# Editing an antibody Fv against a Clostridium multicopper oxidase domain

The target is a multicopper oxidase domain-containing protein from Clostridium, and the sequence may cover only one domain.

Target: MTKVTYNLTFKMPHFNFFTMNGKCYPSTDPLEVCYGDTVKVRFCNIQIHHHPIHLHGHQFKVVGADGFPIRKETQIYKNTILVASEETWAIEFIAKNPGIWPMHCHMPHHVTNNAAPGVGGMFTTVNYIDK

Starting Fv: VH: EVQLQESGPSLVKPSQTLSLTCSVTGDSITNDFWSWIRKFPGNKLEYMGYIALEGFFFYHPSLKSRISITRDTSKNQYYLQLNSVTTEDTATYYCASTNKLVWGAGTTVTVSS VL: DIVLTQSPATLSVTPGDSVSLSCRASQSSRALRHWYQQKSHESPRLLIKYLSTLESGIPSRFSGSGSGTDFTLSINSVETEDFGMYFCQQNYPQGLTFGGGTKLEIK

This is the structural model for those sequences.
């Protein structure tokens, strides 16, 4: 019922540090959602790398490209969207699968902290919370 | 129905590596966050870390230098290695699913000479 | 990290009594809370998920409630099968947080 909006800006402030809103996992902020929410996520890629963004546990509609709405009749469901350098995209999904679900860049090197072992970088989660 | 079963040695000597296996049935280990949790004498529970989905893993900072969590997707198993154990690592070790909220029965490991 | 403090540590009751077990978080959050029962030599058994949702197969005498920092598991008319340990849990992306447990025992 409730609509929530998240903005994720992709940037690399230092060589080999890939961030969401300037943070690397585990410091990235989760996308907190309540069951039944309509969740909109806007991606803004201001770095030179292209980022295939993958969402677990949900499928989403692609609802906008570079600030322009995509017609409802042409919107398709996906679980991954490529956000190329200098592009913006918007997606929308319904929060109907309680749990904790990653949203991350599908390039393995981009989900590390300076190539250290373990998950880092452009990784966050969709977290279901209490109303 | 998802089931988890821990296996491994019940006795490990100090300074050695503790190695445990979690066997999962009823779901693929690529579909969740799969955790290791231990319960100390006195019933205190400690979260140790996870392996998840495409192979993402995270270790609790208190164990970071000593812990390794790995898996074999073809066997639907995941593993705990804890290096350089001391008697303070004596505990019952559980594997658990984060989103399914299911635990194994636990396996008790004693660290003693 | 958020610390979950359960009280009392031990609760002695007679079958038929109604009881409430407390779980208090060190910080307010909207993170979902879960409650488990653990009997000797058994795995933890999920009772309540997502703050107040009763897990399938769990008797309706169990209920969960709370908000902010204060969370409660209630057992209406304790039965002999209910004695054991009870743990609260909070899920968050960087790990799980557990309470210290409450032992429910026969008076």
């Amino acid at each position: 019922m409730t609509k929530v909006t998240y903005n994720l800006t992709f940037k690399m402030p230092h060589f080999n540090f890939f961030t969401m809103n300037g943070k690397c996992y585990p410091s990235t902020d989760p996308l907190e959602v309540c069951y039944g929410d309509t969740v909109k996520v806007r991606f803004c890629n201001i770095q030179i790398h292209h980022h295939p963004i993958h969402l677990h546990g949900h499928q989403f509609k692609v609802v906008g490209a570079d600030g322009f709405p995509i017609r409802k009749e042409t919107q398709i469901y996906k679980n991954t969207i490529l956000v190329a350098s200098e592009e913006t995209w918007a997606i929308e999904f319904i929060a109907k699968n309680p749990g904790i679900w990653p949203m991350h860049c599908h390039m393995p090197h981009h989900v590390t902290n300076n190539a250290a072992p373990g998950v880092g970088g452009m990784f966050t989660t969709v977290n279901y919370i209490d109303k | 129905e998802v089931q988890l079963q821990e296996s491994g040695p019940s006795l490990v000597k100090p300074s050695q590596t503790l190695s445990l296996t979690c066997s999962v049935t009823g779901d693929s280990i690529t579909n969740d966050f799969w955790s290791w949790i231990r319960k100390f004498p006195g019933n205190k529970l400690e979260y140790m870390g996870y392996i998840a989905l495409e192979g993402f893993f995270f270790y609790h900072p208190s164990l970071k230098s000593r812990i390794s969590i790995t898996r074999d997707t073809s066997k639907n198993q995941y593993y705990l290695q804890l290096n350089s154990v001391t008697t303070e690592d004596t505990a019952t070790y559980y594997c658990a699913s984060t989103n399914k909220l299911v635990w194994g029965a636990g396996t008790t490991v004693t660290v003693s000479s | 990290d958020i610390v979950l403090t359960q009280s009392p540590a031990t609760l002695s009751v007679t079958p038929g009594d109604s009881v409430s077990l407390s779980c208090r978080a060190s910080q307010s959050s909207r993170a979902l809370r879960h409650w488990y029962q653990q009997k000797s030599h058994e795995s933890p058994r999920l009772l309540i998920k997502y703050l107040s949702t009763l897990e399938s197969g769990i008797p309706s005498r169990f209920s969960g409630s709370g908000s902010g920092t204060d969370f409660t598991l209630s057992i209406n008319s304790v039965e002999t099968e209910d004695f054991g340990m009870y743990f609260c849990q909070q899920n968050y992306p960087q790990g799980l947080t557990f309470g210290g447990g409450t032992k429910l025992e026969i008076k």

The site spans strand residues around target I100–H104 and F123–Y128, with loops at Y25–P30, P117–V119 and the C-terminus. Binder residues are marked HC (heavy chain) or LC (light chain), and numbering is sequential along each chain. All structures are modelled, and all binding effects are predicted from those models rather than measured.

## Around target I100, the histidines and N127

With HC F33Y/LC N91D, predicted binding comes out weaker than for the starting design, the current lead. HC Y33 packs against target I100 and P102 as phenylalanine does, and LC 91 still only grazes I100. LC Y92 gains packing on N127 and I129, but HC F58 and LC Q94 lose target P26. Added polarity beside a nonpolar patch may shift the fit, though the edits cannot be separated.

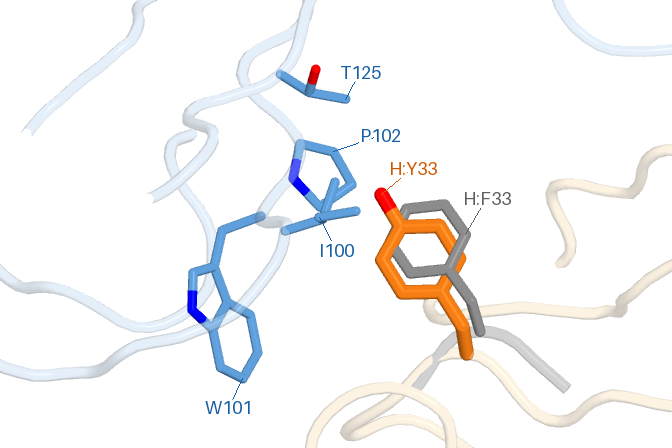
HC F33Y near target I100, W101, P102 and T125, with the old side chain gray, the new one orange and target residues blue. The close-ups each come from a single predicted structure, whose polar contacts are dashed; the text follows the consensus of the predictions, so the two can differ.

The HC E54V/LC Y92Q mutant is dropped, as it is predicted to bind worse. HC E54 hydrogen-bonds to target H56 and H106, which valine's nonpolar side chain cannot do. LC 92 gives up only marginal contacts, so losing the carboxylate is the likelier cause.

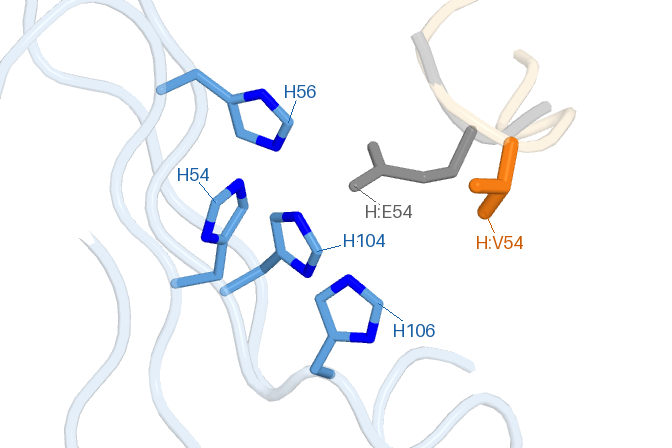
HC E54V near target H54, H56, H104 and H106.

Judged against the current lead, LC A31N improves predicted binding and is carried forward. Alanine makes no steady contact, whereas asparagine hydrogen-bonds to target N127. An amide can both donate and accept, making it a natural partner for another amide, and this bond plausibly explains the gain.

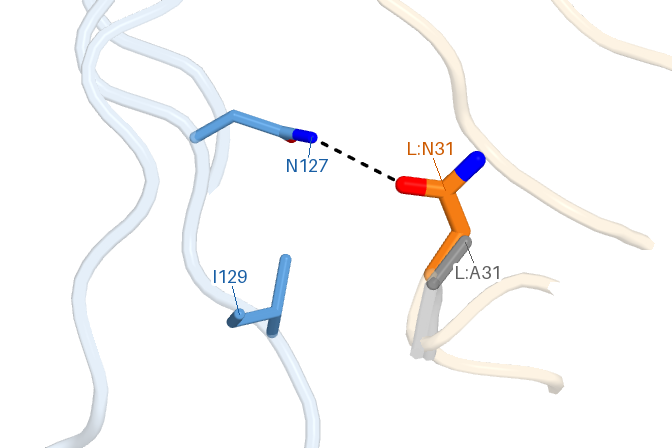
LC A31N near target N127 and I129.

Predicted binding by HC W34R/LC Y92T surpasses that of the current lead, and both edits are kept. Neither tryptophan nor arginine at HC 34 steadily touches the target, and LC 92 brushes target I100 before and after. HC F58 gains packing on target Y25, but the edited residues' own contacts do not explain the result.

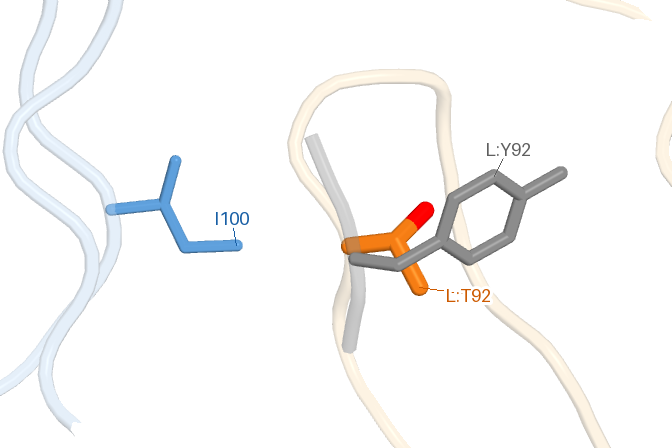
LC Y92T near target I100.

## CDR-H2 and its neighbors

With HC F57L/LC N91R, modelled binding comes out far weaker than for the current lead. HC F57 lies against target P117 and G118 and forms a backbone hydrogen bond with V119; leucine keeps none of this. LC R91 packs on target I100 and LC R33 gains a salt bridge to D130, but HC F33 loses I100 while HC Y50 and F58 lose Y25. A flat ring may suit the proline–glycine loop, and the long arginine may also crowd its neighbors.

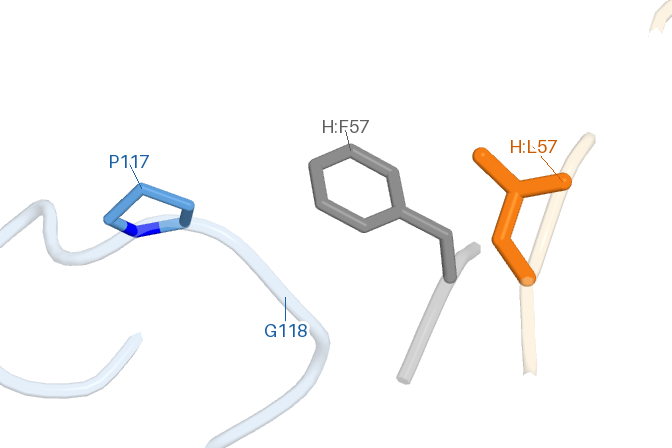
HC F57L near target P117 and G118.

The HC L53F/LC L51V mutant is a keeper, predicted to bind better, and becomes the current lead. HC F53 retains leucine's packing on target H56 and P102 and also reaches W101. LC 51 only skims target D130 either way. A broad aromatic face among these ring-shaped residues is a plausible source of the gain, although both edits may contribute.

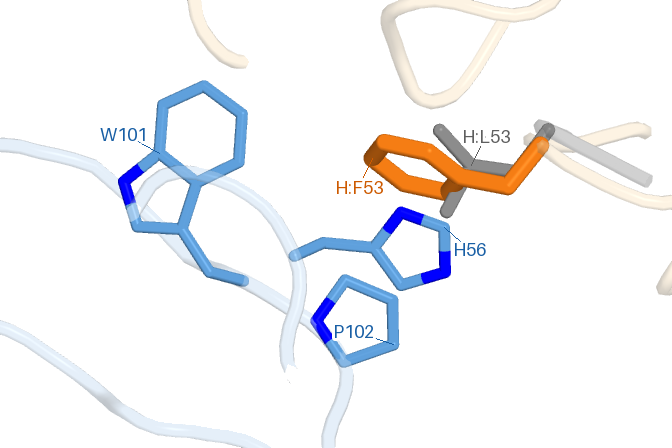
HC L53F near target H56, W101 and P102.

Against the current lead, HC F53L/F56R sharply diminishes predicted binding. Leucine at HC 53 gives up target W101. HC F56 packs among target H104, V111, V119 and F123, while arginine keeps only the valines, and HC E54 trades its hydrogen bond to H106 for packing on H104. A charge in this largely hydrophobic patch probably adds to any cost of the reversion.

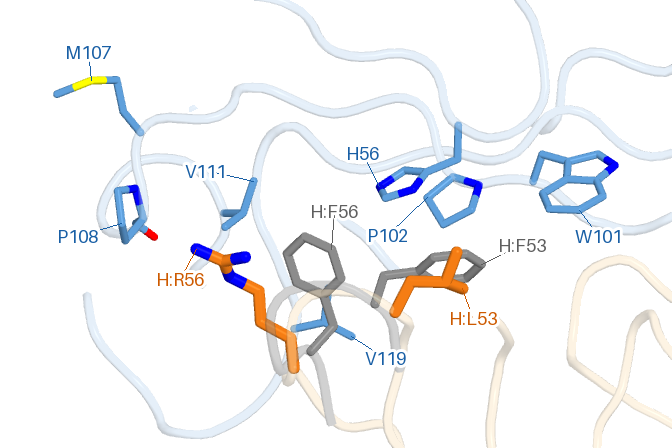
HC F53L/F56R near target H56, W101, P102, V111 and V119.

Computed binding by HC F56L/F57R trails that of the current lead. HC L56 holds target V119 and F123 and picks up Y25, but loses H104 and V111. HC R57, like leucine earlier, has no steady contact with the P117–V119 loop. Both positions appear to prefer a ring, though neither is changed alone.

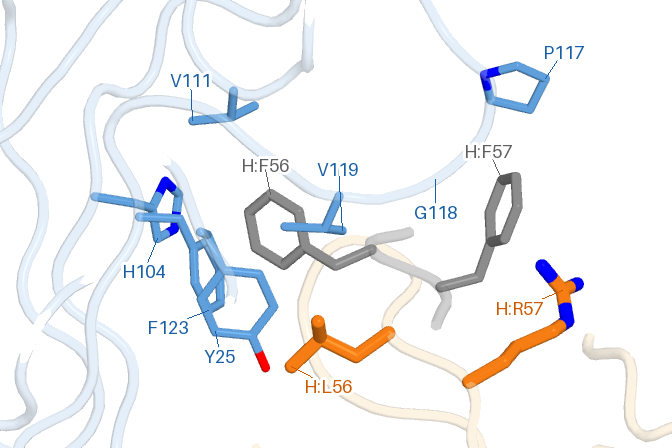
HC F56L/F57R near target Y25, H104, V111, P117–V119 and F123.

With HC F33L/LC V51L, predicted binding is much weaker than for the current lead. Where HC F33 covers target I100 and P102, leucine only grazes I100. The restored LC L51 packs on target D130, but LC N31 loses its hydrogen bond to N127. Leucine seems too small for HC 33, although the LC reversion may share the blame.

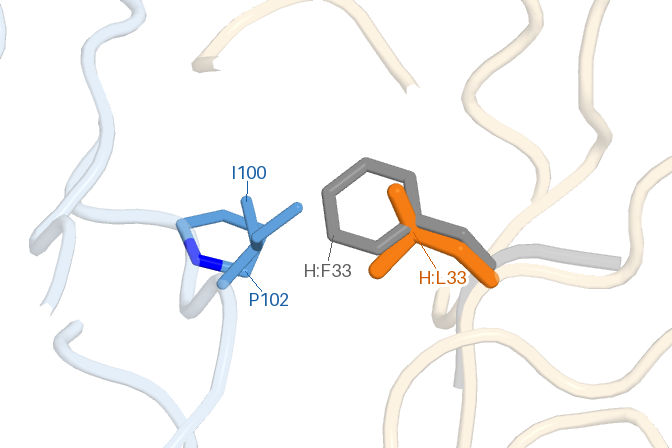
HC F33L near target I100 and P102.

The HC A52L/LC N91G mutant is set aside, with worse predicted binding. HC A52 has no steady contact, and leucine reaches target P102 and F123. However, neighboring HC F53 loses its packing on H56, W101 and P102, suggesting that the added bulk displaces it. LC G91 gives up only a faint touch on target N127, though glycine could also loosen its loop.

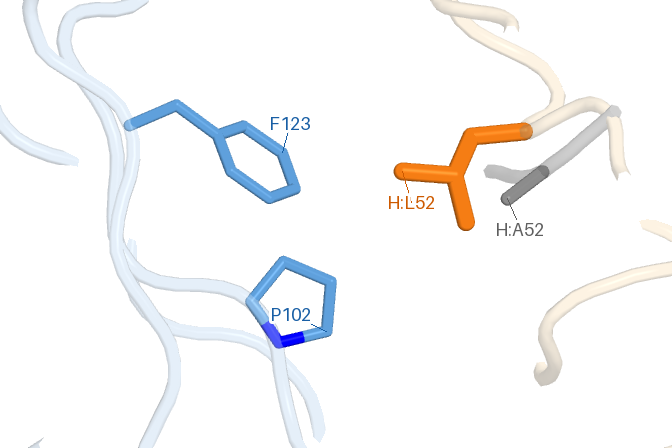
HC A52L near target P102 and F123.

## The light-chain loops and HC 53

Relative to the current lead, HC F53Y/LC R30K leaves predicted binding about unchanged, and neither edit is adopted. HC Y53 packs on target H56 and P102 but no longer on W101. LC K30 keeps arginine's packing on target I129 and its backbone-to-backbone bond with D130, losing only the side-chain bond to that backbone. Both edits conserve the original chemistry, which may be why they are tolerated.

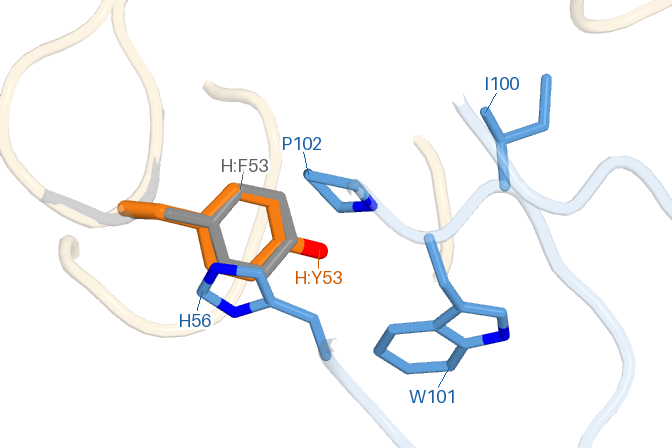
HC F53Y near target H56, I100, W101 and P102.

Predicted binding by LC T92Y resembles that of the current lead, so threonine stays. Either residue only brushes target I100. Since this reversion costs nothing evident, the earlier gain from HC W34R/LC Y92T more likely comes from HC R34, acting indirectly.

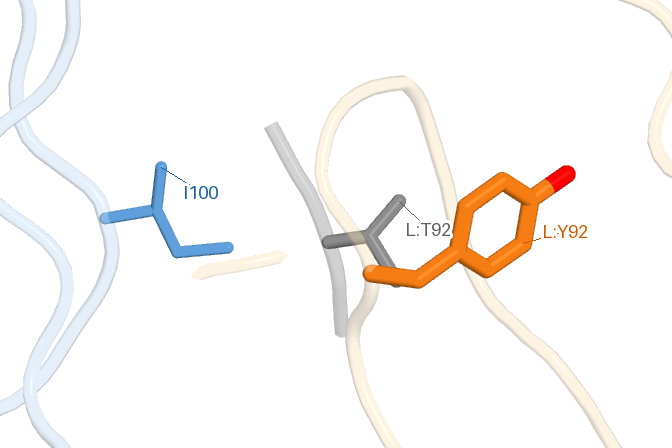
LC T92Y near target I100.

With HC Y50F/F53I, modelled binding falls far below that of the current lead. Removing the hydroxyl at HC 50 removes its hydrogen bond to target Y25. HC I53 still packs on target H56, W101 and P102, but HC E54's hydrogen bond to H56 gives way to simple packing. The lost polar bonds may account for the drop, with the branched isoleucine perhaps disturbing its neighbor.

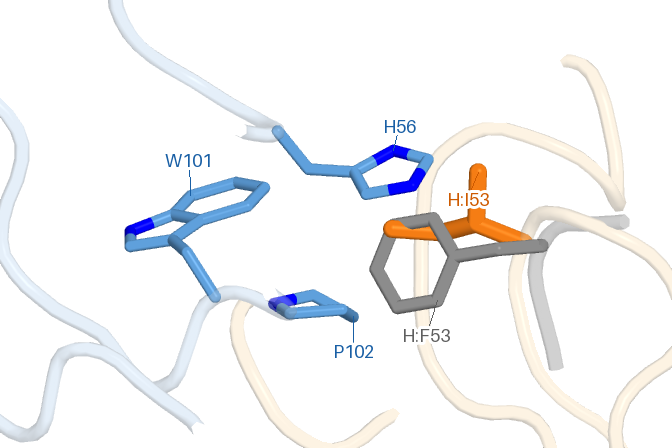
HC F53I near target H56, W101 and P102.

The LC R30Y mutant is dropped, being predicted to bind far worse. Tyrosine packs on target P30, abandoning arginine's contact with I129 and hydrogen bonds to the D130 backbone. LC N31 also loses N127 and LC L32 loses D130, although LC V51 gains packing there. Given that lysine is tolerated, this position seems to need a long, flexible, basic side chain to keep CDR-L1 seated.

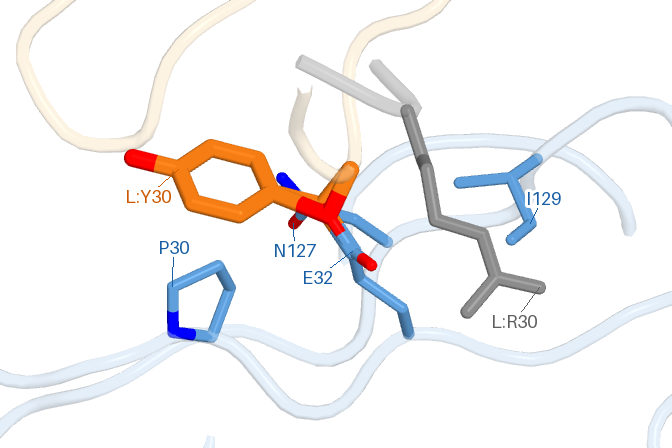
LC R30Y near target P30, E32, N127 and I129, with the old binder laid onto the new pose.

Judged against the current lead, HC F53Y alone makes no clear change to predicted binding and is not kept. Tyrosine again holds target H56 and P102 without W101. That contact therefore looks dispensable, and an aromatic ring against H56 and P102 may be what matters.

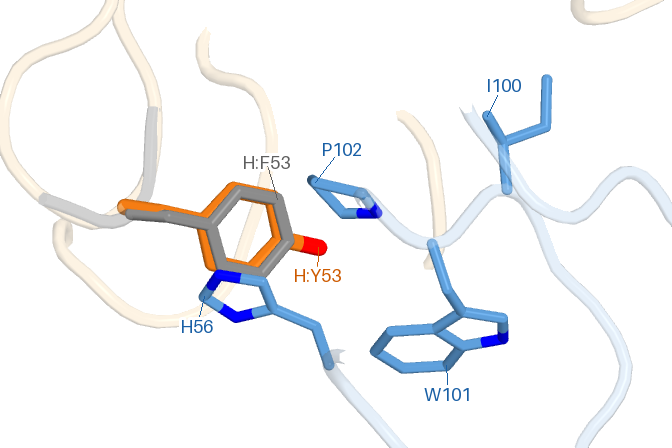
HC F53Y near target H56, I100, W101 and P102.

Computed binding by LC L32M is similar to that of the current lead, which retains leucine. Methionine packs on the same target residues, Y128, I129 and D130, and LC V51 gains packing on D130. The two hydrophobic side chains are similar in size and seem interchangeable here.

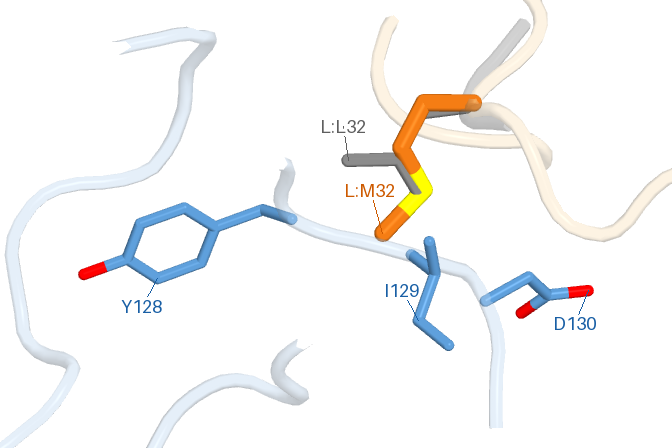
LC L32M near target Y128, I129 and D130.

## The whole interface

The best design carries HC W34R/L53F and LC A31N/L51V/Y92T. It is predicted to bind far better than the starting Fv, with a confidently modelled interface.

Final Fv: VH: EVQLQESGPSLVKPSQTLSLTCSVTGDSITNDFRSWIRKFPGNKLEYMGYIAFEGFFFYHPSLKSRISITRDTSKNQYYLQLNSVTTEDTATYYCASTNKLVWGAGTTVTVSS VL: DIVLTQSPATLSVTPGDSVSLSCRASQSSRNLRHWYQQKSHESPRLLIKYVSTLESGIPSRFSGSGSGTDFTLSINSVETEDFGMYFCQQNTPQGLTFGGGTKLEIK

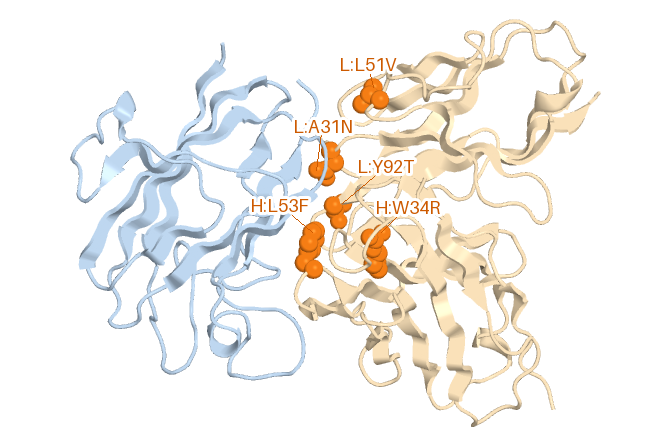
The final complex, with the target pale blue, the binder pale orange and side chains that differ from the start shown as orange spheres.

The predictions favor an aromatic HC surface: F33 on target I100 and P102, phenylalanine or tyrosine at HC 53 on H56 and P102, F56 in the patch around V119 and F123, and F57 along P117–V119. They also favor polar partners beside those rings, namely HC E54 for target H56 and H106, and HC Y50 for Y25. Most of these preferences rest on paired edits. HC N99, against target G99–W101, is never varied.

Along the target's C-terminal stretch, the models favor arginine or lysine at LC 30, asparagine at LC 31 to bond with N127, and leucine or methionine at LC 32. They disfavor tyrosine at LC 30, extra bulk at HC 52, leucine or arginine in place of the HC rings, and removal of the hydrogen-bonding groups at HC 50 and 54.